A nanobody on the nucleotide-binding protein TsaE: substitutions at the interface

A tryptophan on a β-strand is the most distinctive residue of this site: a broad, flat, greasy surface with acidic and polar neighbors. The target is TsaE from a Chloroflexota bacterium, a member of the bacterial machinery that makes the tRNA modification threonylcarbamoyladenosine. The binder is a nanobody, a single antibody domain that reaches its target mainly through three loops, CDR1, CDR2 and CDR3. Both chains are numbered sequentially from their first residue.

Target, TsaE: MTQPALQIFSPNAHSTRQFGQQLGQLLQPHDVVCLVGGLGAGKTTFAAGVGQGWGSTSRLTSPTYTLVHEHHRSADSQTLYHVDAYRLETPDALESVGFGDIWEGNGPILIEWPERLGDMLPSEHLWIEIEAESELDENQRTLRFWSQGERAGQLLTEFEASRK
Starting nanobody: DVQLVESGGGLVQPGGSLRLSCAYSGSTSSINSMDWYRQAPGKERELVAGIFRFPYLGADSTNYADSVKGRFTISRDSAKNTVYLQMNSLKPEDTAVYYCNAFLMTRSGFGNYWGQGTQVTVSS

Co-folded model of the target and the binder:
């Protein structure tokens, strides 16, 4: 049984976005952040926060049919890759994403639906599960965090410290 | 090289329950995730529920479409090579052909396998 390294309650969408902002401020090149949760679980809200915290000049919205969006910030030449593997259904779609270029890119990588990637998923990553808490309160969420690899562990430790 | 067979569909009254089964066979050790989709007449196929194994978590994780959350439950019995969809509090809007899907992606290959579908009709 694997327990999360960190579990957070989010009372509303604003708080979920703020947690994303706090994480985004800490992202470094090659950081891999995986977002897990069903449709409507709050992944897009959290991702928008990550973009804001990182300093993106464009809003992070789910890539959907294009599978990947590239985002930039004015502070440097880094590129934040926002990948949505939901529509990764064919070999042609897999080729069109260009994971080699993404993994070698200059910036962090945010992945929705990482469970579709299997062995293609980088072994070092931060894994965030977002789950609705109650049928009666659509905006409450529990966020659970796991890390794999030394840098991902450091990132999670910094994130936890920044919340205080 | 993965084969999927759905069963358990049928006619049910609003408010009723059905349990769908998806038996899988063949080269199943590499399956990343299994999902239930549905397609109503004249509509696009949509994801209903998914279950995936994250090897280092040691347990299955699940997800659901908003329209079925709280009413439907996906589960897996690995000993029987079967995935289930327990559907409770059924509504006429749940009427559709339900499809089982198995997805795998490995360094050596890609597979996206579908069953034949099973009809679910919710009608008084």

Nothing here has been measured in a lab: a structure prediction model supplies the structures, and its score for the interface decides how each substitution is judged.

The tryptophan is W127 of the target. In the starting model, F52 and F54 in the binder's CDR2 both lie against it, and F52 also touches target E115. Nearby, binder Y56 hydrogen-bonds to target H125, and binder L57 rests on target T2 and W146. CDR1 contributes D35, which forms a salt bridge with target R116. CDR3 covers the other side of the site: F103 sits on target L88 and R116, M105 reaches a greasy group that includes L94 and L117, and F110 covers E89, T90 and P91. Each variant below is compared with the incumbent, the best design so far.

1. The first variant combines F to Y at position 54 with Y to I at position 56, both in CDR2. Predicted affinity rises, and this variant becomes the incumbent. Y54 still lies against target W127 and now also touches and hydrogen-bonds to H125, a bond that Y56 used to make. I56 keeps its contact with target Q148, adds W146, and hydrogen-bonds to T2 through its backbone. The likely benefit is a division of labor, with a polar hydroxyl near the histidine and a greasy side chain near W146, though the pair cannot be separated here.

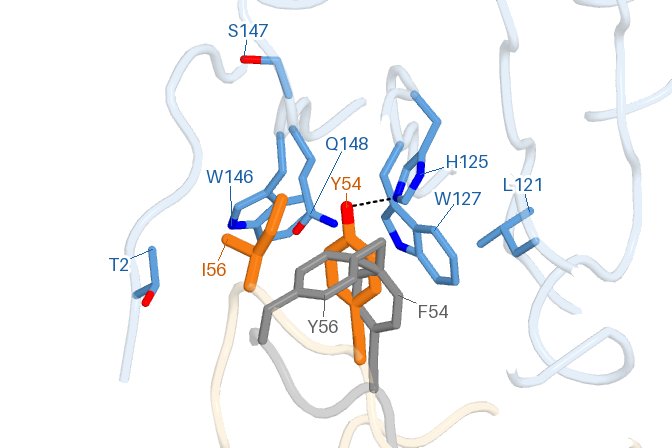
F to Y at position 54 and Y to I at position 56, with target H125, W127, W146 and Q148; old side chains are gray, new ones orange and target residues blue. The close-ups each come from a single predicted structure, whose polar contacts are dashed; some don't hold up in repeat predictions, and the text doesn't count them.

2. This variant joins N to F at position 32 in CDR1 with L to A at position 57 in CDR2. Predicted affinity falls sharply, and the incumbent stays. Before the change, N32 touches target G118 and L57 rests on W146. The model no longer places the variant reliably, so its new contacts cannot be read. Alanine offers much less greasy surface to W146 and phenylalanine is far bulkier than asparagine; either could plausibly hurt, and the variant does not say which does.

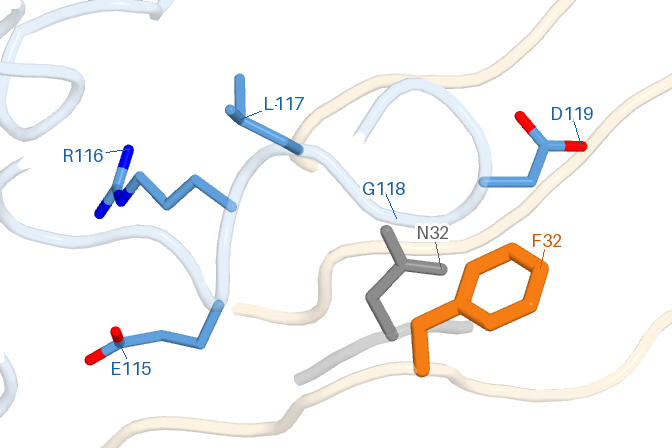
N to F at position 32, laid onto the earlier design's pose, near target R116, G118 and D119.

3. Here the substitution is F to L at position 52, in CDR2. Predicted affinity is much lower, so the incumbent is kept. F52 lies against three target residues, V36, E115 and W127. With leucine, the model gives no placement firm enough to read contacts from. Leucine is still greasy, so the loss probably reflects the missing aromatic ring, which offers a broad face to W127.

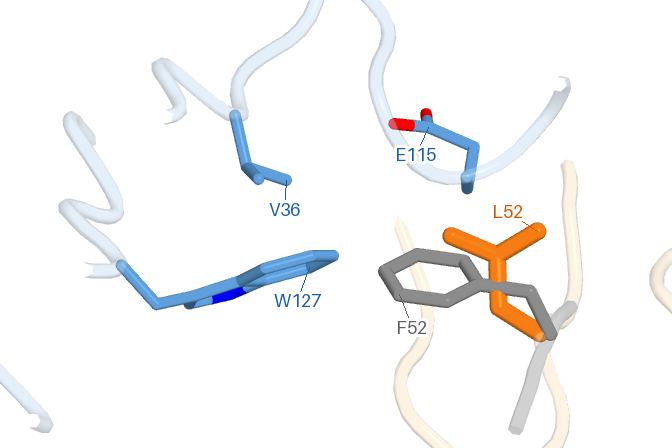
F to L at position 52, laid onto the earlier design's pose, with target V36, E115 and W127.

4. The same position now takes F to R. Predicted affinity drops by a wide margin, and the incumbent is unchanged. The phenylalanine's contacts with target V36, E115 and W127 are again the ones at stake, and again the variant's pose is too uncertain to show what replaces them. Arginine could in principle attract the acidic E115, but a charged, flexible chain is probably a poor substitute for a ring beside V36 and W127.

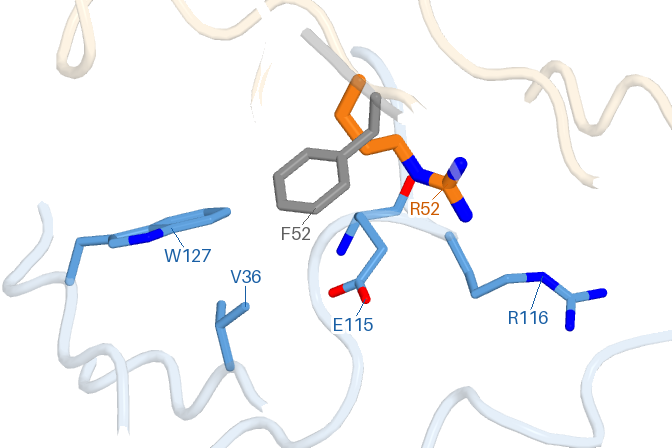
F to R at position 52, shown with target V36, E115, R116 and W127.

5. Attention moves to CDR3, with F to Q at position 110. Predicted affinity decreases greatly; the incumbent remains. F110 covers target L88, E89, T90 and P91, a patch with a leucine and a proline in it. The glutamine variant has no dependable pose, so its contacts are unknown. Glutamine is polar and lacks a ring, which likely leaves this patch without the large greasy cover it had.

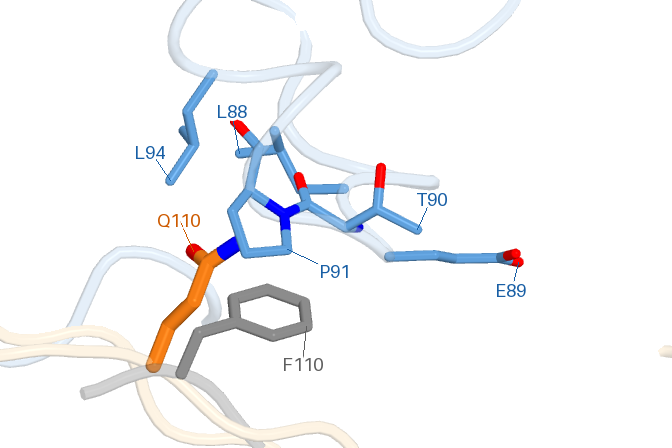
F to Q at position 110, with target L88, E89, T90 and P91.

6. Next comes R to K at position 107, also in CDR3. Predicted affinity is essentially unchanged, and the incumbent is retained. R107 hydrogen-bonds to target D119 through its backbone; K107 is only marginally in contact with that aspartate. Elsewhere, binder L57 gains a backbone hydrogen bond to target T2. Lysine keeps the positive charge beside an acidic residue, which may be why the exchange costs so little.

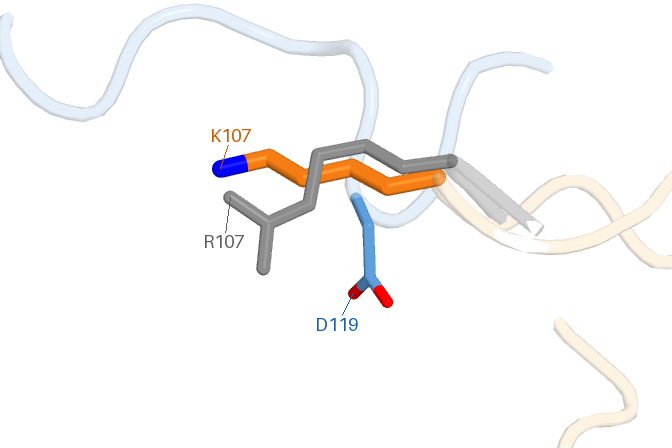
R to K at position 107, beside target D119.

7. This variant makes F to I at position 103 in CDR3. Predicted affinity falls steeply, leaving the incumbent in place. F103 rests on target L88 and R116, bridging a greasy residue and a charged one. The isoleucine version cannot be positioned with confidence, so no new contacts can be described. Isoleucine is greasy but not aromatic; a plausible reading is that the ring serves both neighbors better, since aromatic faces suit positive charges as well as greasy surfaces.

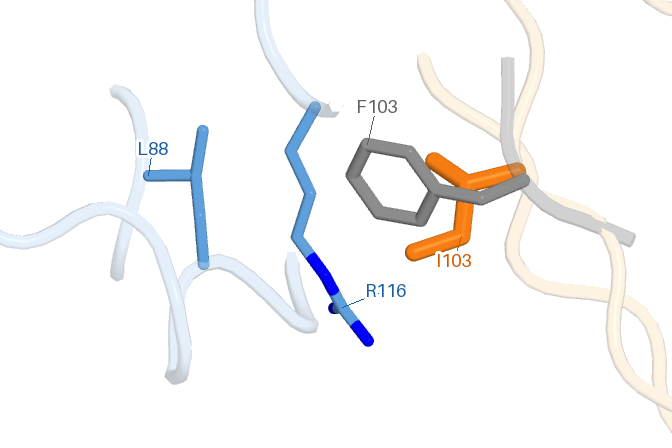
F to I at position 103, laid onto the earlier design's pose, with target L88 and R116.

8. At position 57 in CDR2, L is changed to I. Predicted affinity increases, and the isoleucine variant is the new incumbent. L57 touches only target W146. I57 keeps that contact, adds M1, and forms a backbone-to-backbone hydrogen bond with T2. Further along, binder S61 gains a hydrogen bond to target E129. Leucine and isoleucine are the same size and similarly greasy, so the gain probably comes from the different shape of the side chain.

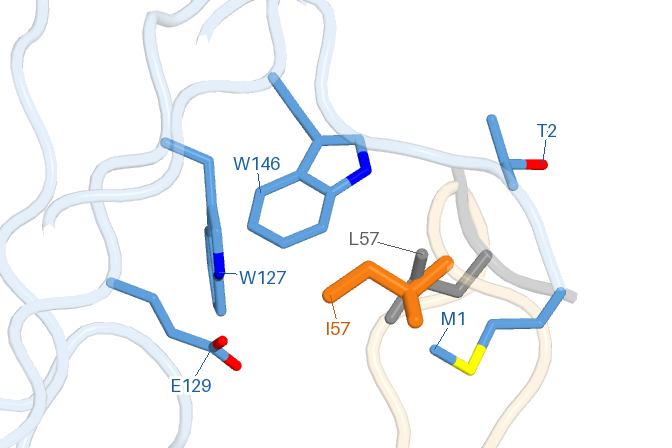
L to I at position 57, with target M1, T2, E129 and W146.

9. The substitution here is S to V at position 33, in CDR1. Predicted affinity is higher, and the valine is carried forward in a new incumbent. S33 has no lasting contact with the target, whereas V33 lies against E115 and R116. Both are charged residues, but their side chains also contain carbon chains that a greasy residue can cover. Valine's larger, nonpolar side chain likely makes use of that surface where serine does not.

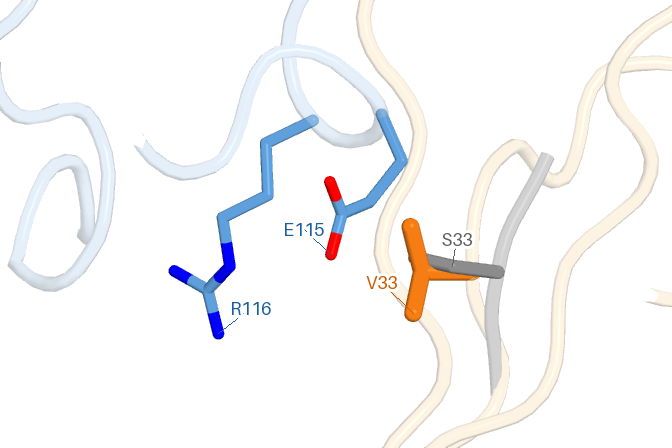
S to V at position 33, with target E115 and R116.

10. Two substitutions arrive together: R to K at position 53 in CDR2 and M to L at position 105 in CDR3. Predicted affinity climbs again, so both enter the incumbent. Position 53 has no lasting target contact before or after. L105 keeps the contacts that M105 makes with target L94, L117 and M120 but gives up the one with L88. The listed contacts therefore do not explain the gain, and neither substitution can be credited alone. What they do show is that leucine still fills the greasy pocket.

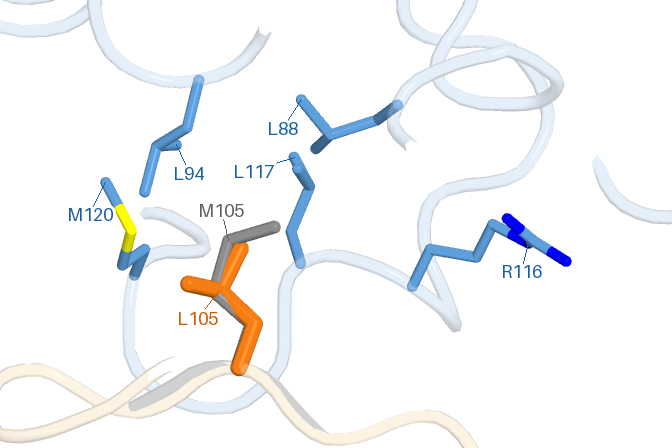
M to L at position 105, with target L88, L94, L117 and M120.

11. Position 52 is revisited with F to N. Predicted affinity falls heavily, and the incumbent stands. N52 still touches target E115 but loses V36 and W127. The disturbance spreads: V33 no longer touches R116, S61 loses its hydrogen bond to E129, and N63 leaves G38. A small polar side chain probably cannot supply the greasy contact that the phenylalanine gives to V36 and W127.

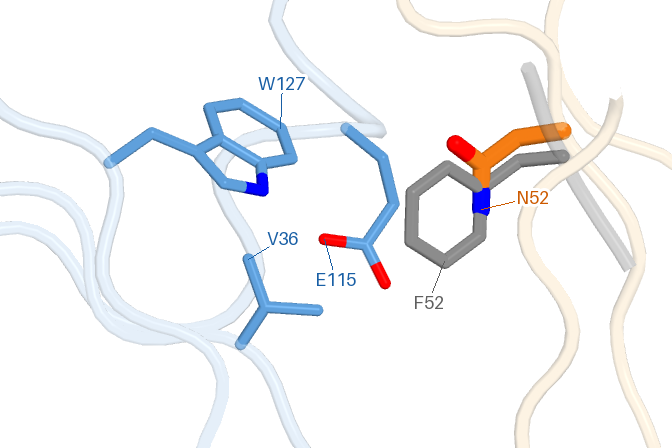
F to N at position 52, with target V36, E115 and W127.

12. Position 110 now changes from F to G. Predicted affinity is far lower; the incumbent is kept. F110 covers target E89, T90 and P91, while G110 only grazes E89 and P91. Some contacts shift to compensate, with L105 reaching P91 and N112 hydrogen-bonding to E89, but R107 loses its backbone hydrogen bond to D119. Glycine has no side chain to cover the patch, which is the simplest explanation for the loss.

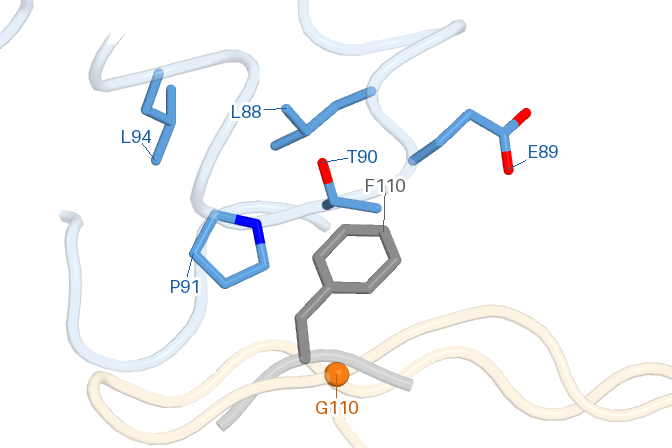
F to G at position 110, with target L88, E89, T90 and P91.

13. This variant pairs F to Y at position 103 with F to A at position 110. Predicted affinity declines severely, and the incumbent is not replaced. Y103 keeps its contacts with target L88 and R116 and adds a side-chain hydrogen bond to the backbone of L88. A110, by contrast, has no lasting contact, and N112 loses its hydrogen bond to the backbone of E89. R107 also loses its backbone bond to D119, while Y37 gains a bond to Y86 and K69 touches E131. The contacts point toward the small alanine as the likelier problem, but the pair is not separated.

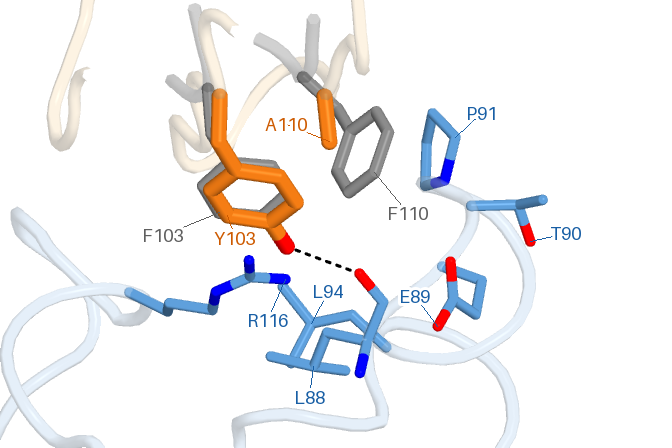
F to Y at position 103 and F to A at position 110, with target L88, E89, T90, P91 and R116.

14. I to R at position 56 is combined with R to Y at position 107. Predicted affinity holds about level, so the incumbent does not change. R56 keeps the backbone hydrogen bond to target T2 and gains a side-chain bond to the backbone of S147, but it gives up W146 and Q148. Y54 now touches W146. Y107 still lies against D119 and hydrogen-bonds to its backbone, though its own backbone bond is gone; L105 picks up a backbone-to-backbone bond there. Gains and losses may roughly cancel, and the result covers only the pair.

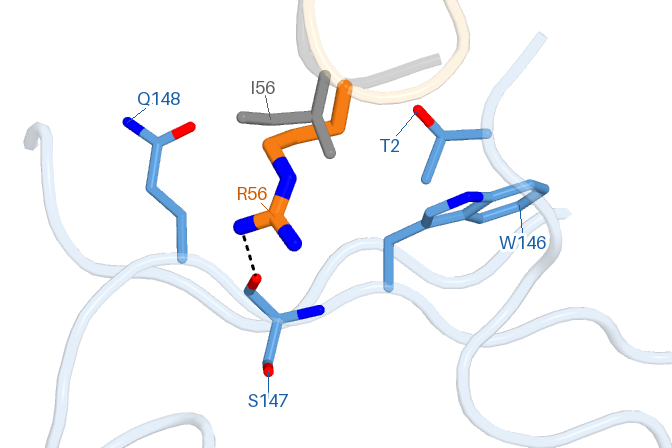
I to R at position 56, with target T2, W146, S147 and Q148.

15. F to T at position 52 is the next substitution. Predicted affinity plunges, and the incumbent keeps its phenylalanine. T52 touches target E115 only, without V36 or W127. N32 also loses its hydrogen bond to the backbone of R116, and N63 its contact with G38. Threonine is small and has no ring, so it probably leaves much of W127 uncovered.

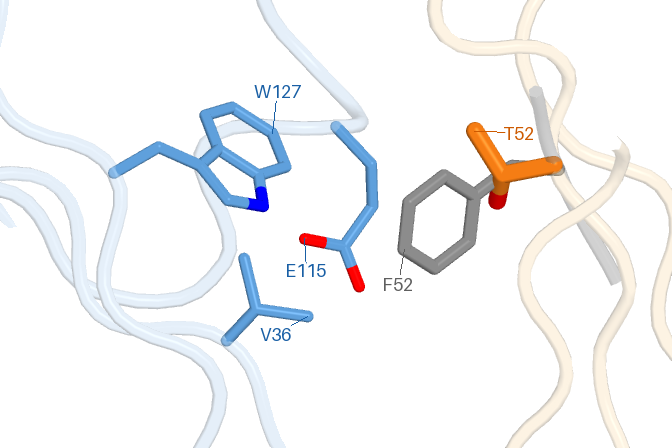
F to T at position 52, with target V36, E115 and W127.

16. Two neighboring loops of CDR3 chemistry change at once: F to Q at position 103 and T to L at position 106. Predicted affinity drops dramatically; the incumbent holds. F103 sits on target L88 and R116, while T106 is barely within reach of D119. The variant has no trustworthy pose, so neither new side chain can be followed. Losing the aromatic ring at 103 is a reasonable suspect, given how little T106 touches, but the two effects remain entangled.

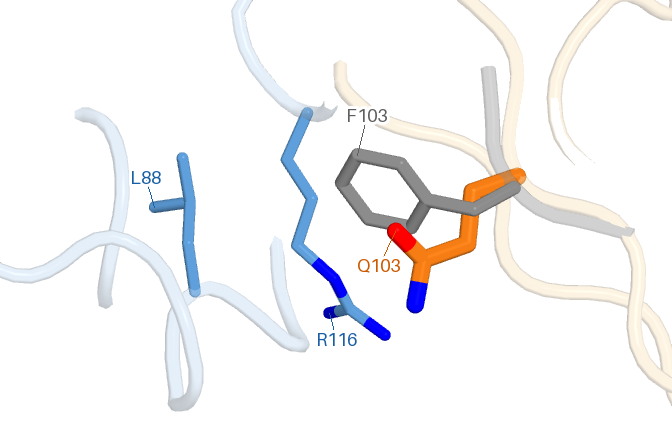
F to Q at position 103, laid onto the earlier design's pose, with target L88 and R116.

17. At position 54, Y is returned to F. Predicted affinity decreases, a plain loss rather than a collapse, and the incumbent keeps tyrosine. F54 still touches target H125 and W127 and adds L121, but the hydrogen bond to H125 is gone. F52 also loses W127, and S61 its bond to E129, while I56 gains S147. The two side chains differ only by a hydroxyl, so the missing bond to H125 is the likely root of the loss.

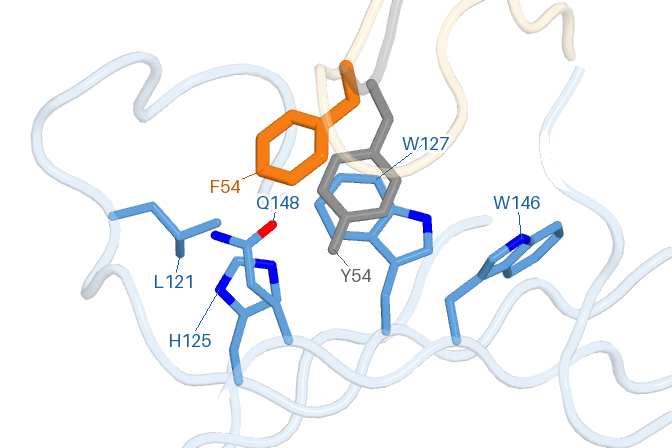
Y to F at position 54, with target L121, H125 and W127.

18. F to L at position 52 is tried again, now in the improved background. Predicted affinity sinks far below the incumbent, which stays as it is. L52 touches target E115 but neither V36 nor W127. I57 gains a backbone hydrogen bond to T2, yet N32 loses its bond to the backbone of R116 and V33 its contact with R116. Greasiness alone again seems insufficient here without an aromatic ring.

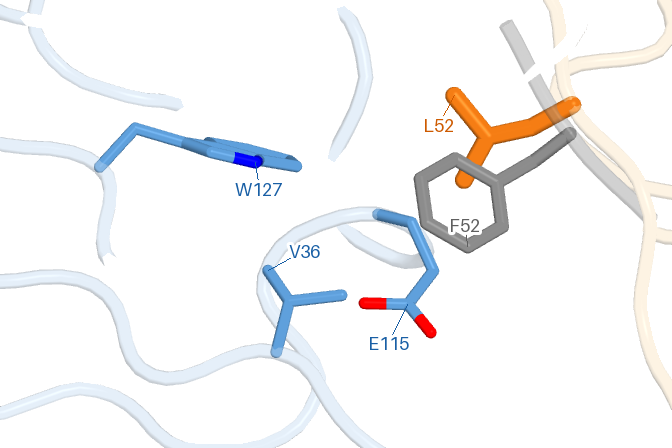
F to L at position 52, with target V36, E115 and W127.

The best design overall is the incumbent set by variant 10. It differs from the start by V33, K53, Y54, I56, I57 and L105, and its predicted affinity is far higher.

Final nanobody: DVQLVESGGGLVQPGGSLRLSCAYSGSTSSINVMDWYRQAPGKERELVAGIFKYPIIGADSTNYADSVKGRFTISRDSAKNTVYLQMNSLKPEDTAVYYCNAFLLTRSGFGNYWGQGTQVTVSS

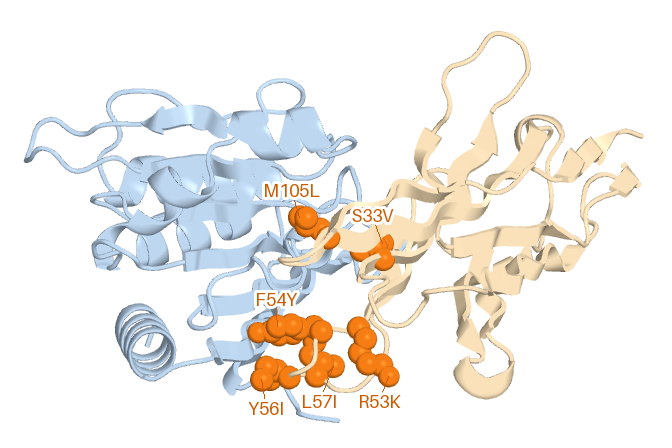
The whole final complex, with the target pale blue, the binder pale orange and the side chains that differ from the start as orange spheres.

What this target wants from a binder, as far as the predictions favor anything, is aromatic cover at a few fixed points with well-matched polar contacts around them. Position 52 carries the clearest lesson: leucine, arginine, asparagine and threonine all fail badly there, so keep phenylalanine over V36 and W127. Position 110 also needs a large greasy ring over E89, T90 and P91; glutamine and glycine each fail alone, and alanine fails in a pair. At position 103, phenylalanine suits L88 and R116, and isoleucine is a poor replacement. Tyrosine keeps the contacts but has not been tested by itself.

Around W127, position 54 favors tyrosine, which can both cover the tryptophan and hydrogen-bond to H125. Position 57 favors isoleucine beside M1, T2 and W146, and position 33 favors a small greasy residue such as valine against E115 and R116. Leucine is acceptable at position 105 in the pocket of L94, L117 and M120, though its gain came together with the change at 53. Position 107, next to D119, is tolerant: lysine does about as well as arginine, and tyrosine is accepted alongside arginine at 56.

Some contacts in the final model were never tested by substitution, including the salt bridge from D35 to R116 and the hydrogen bond from N112 to the backbone of E89. They fit the chemistry of the site and are sensible to preserve. The main things to avoid are small, polar or charged replacements for the phenylalanines at 52 and 110, and the assumption that any greasy side chain can stand in for a ring at 52 or 103.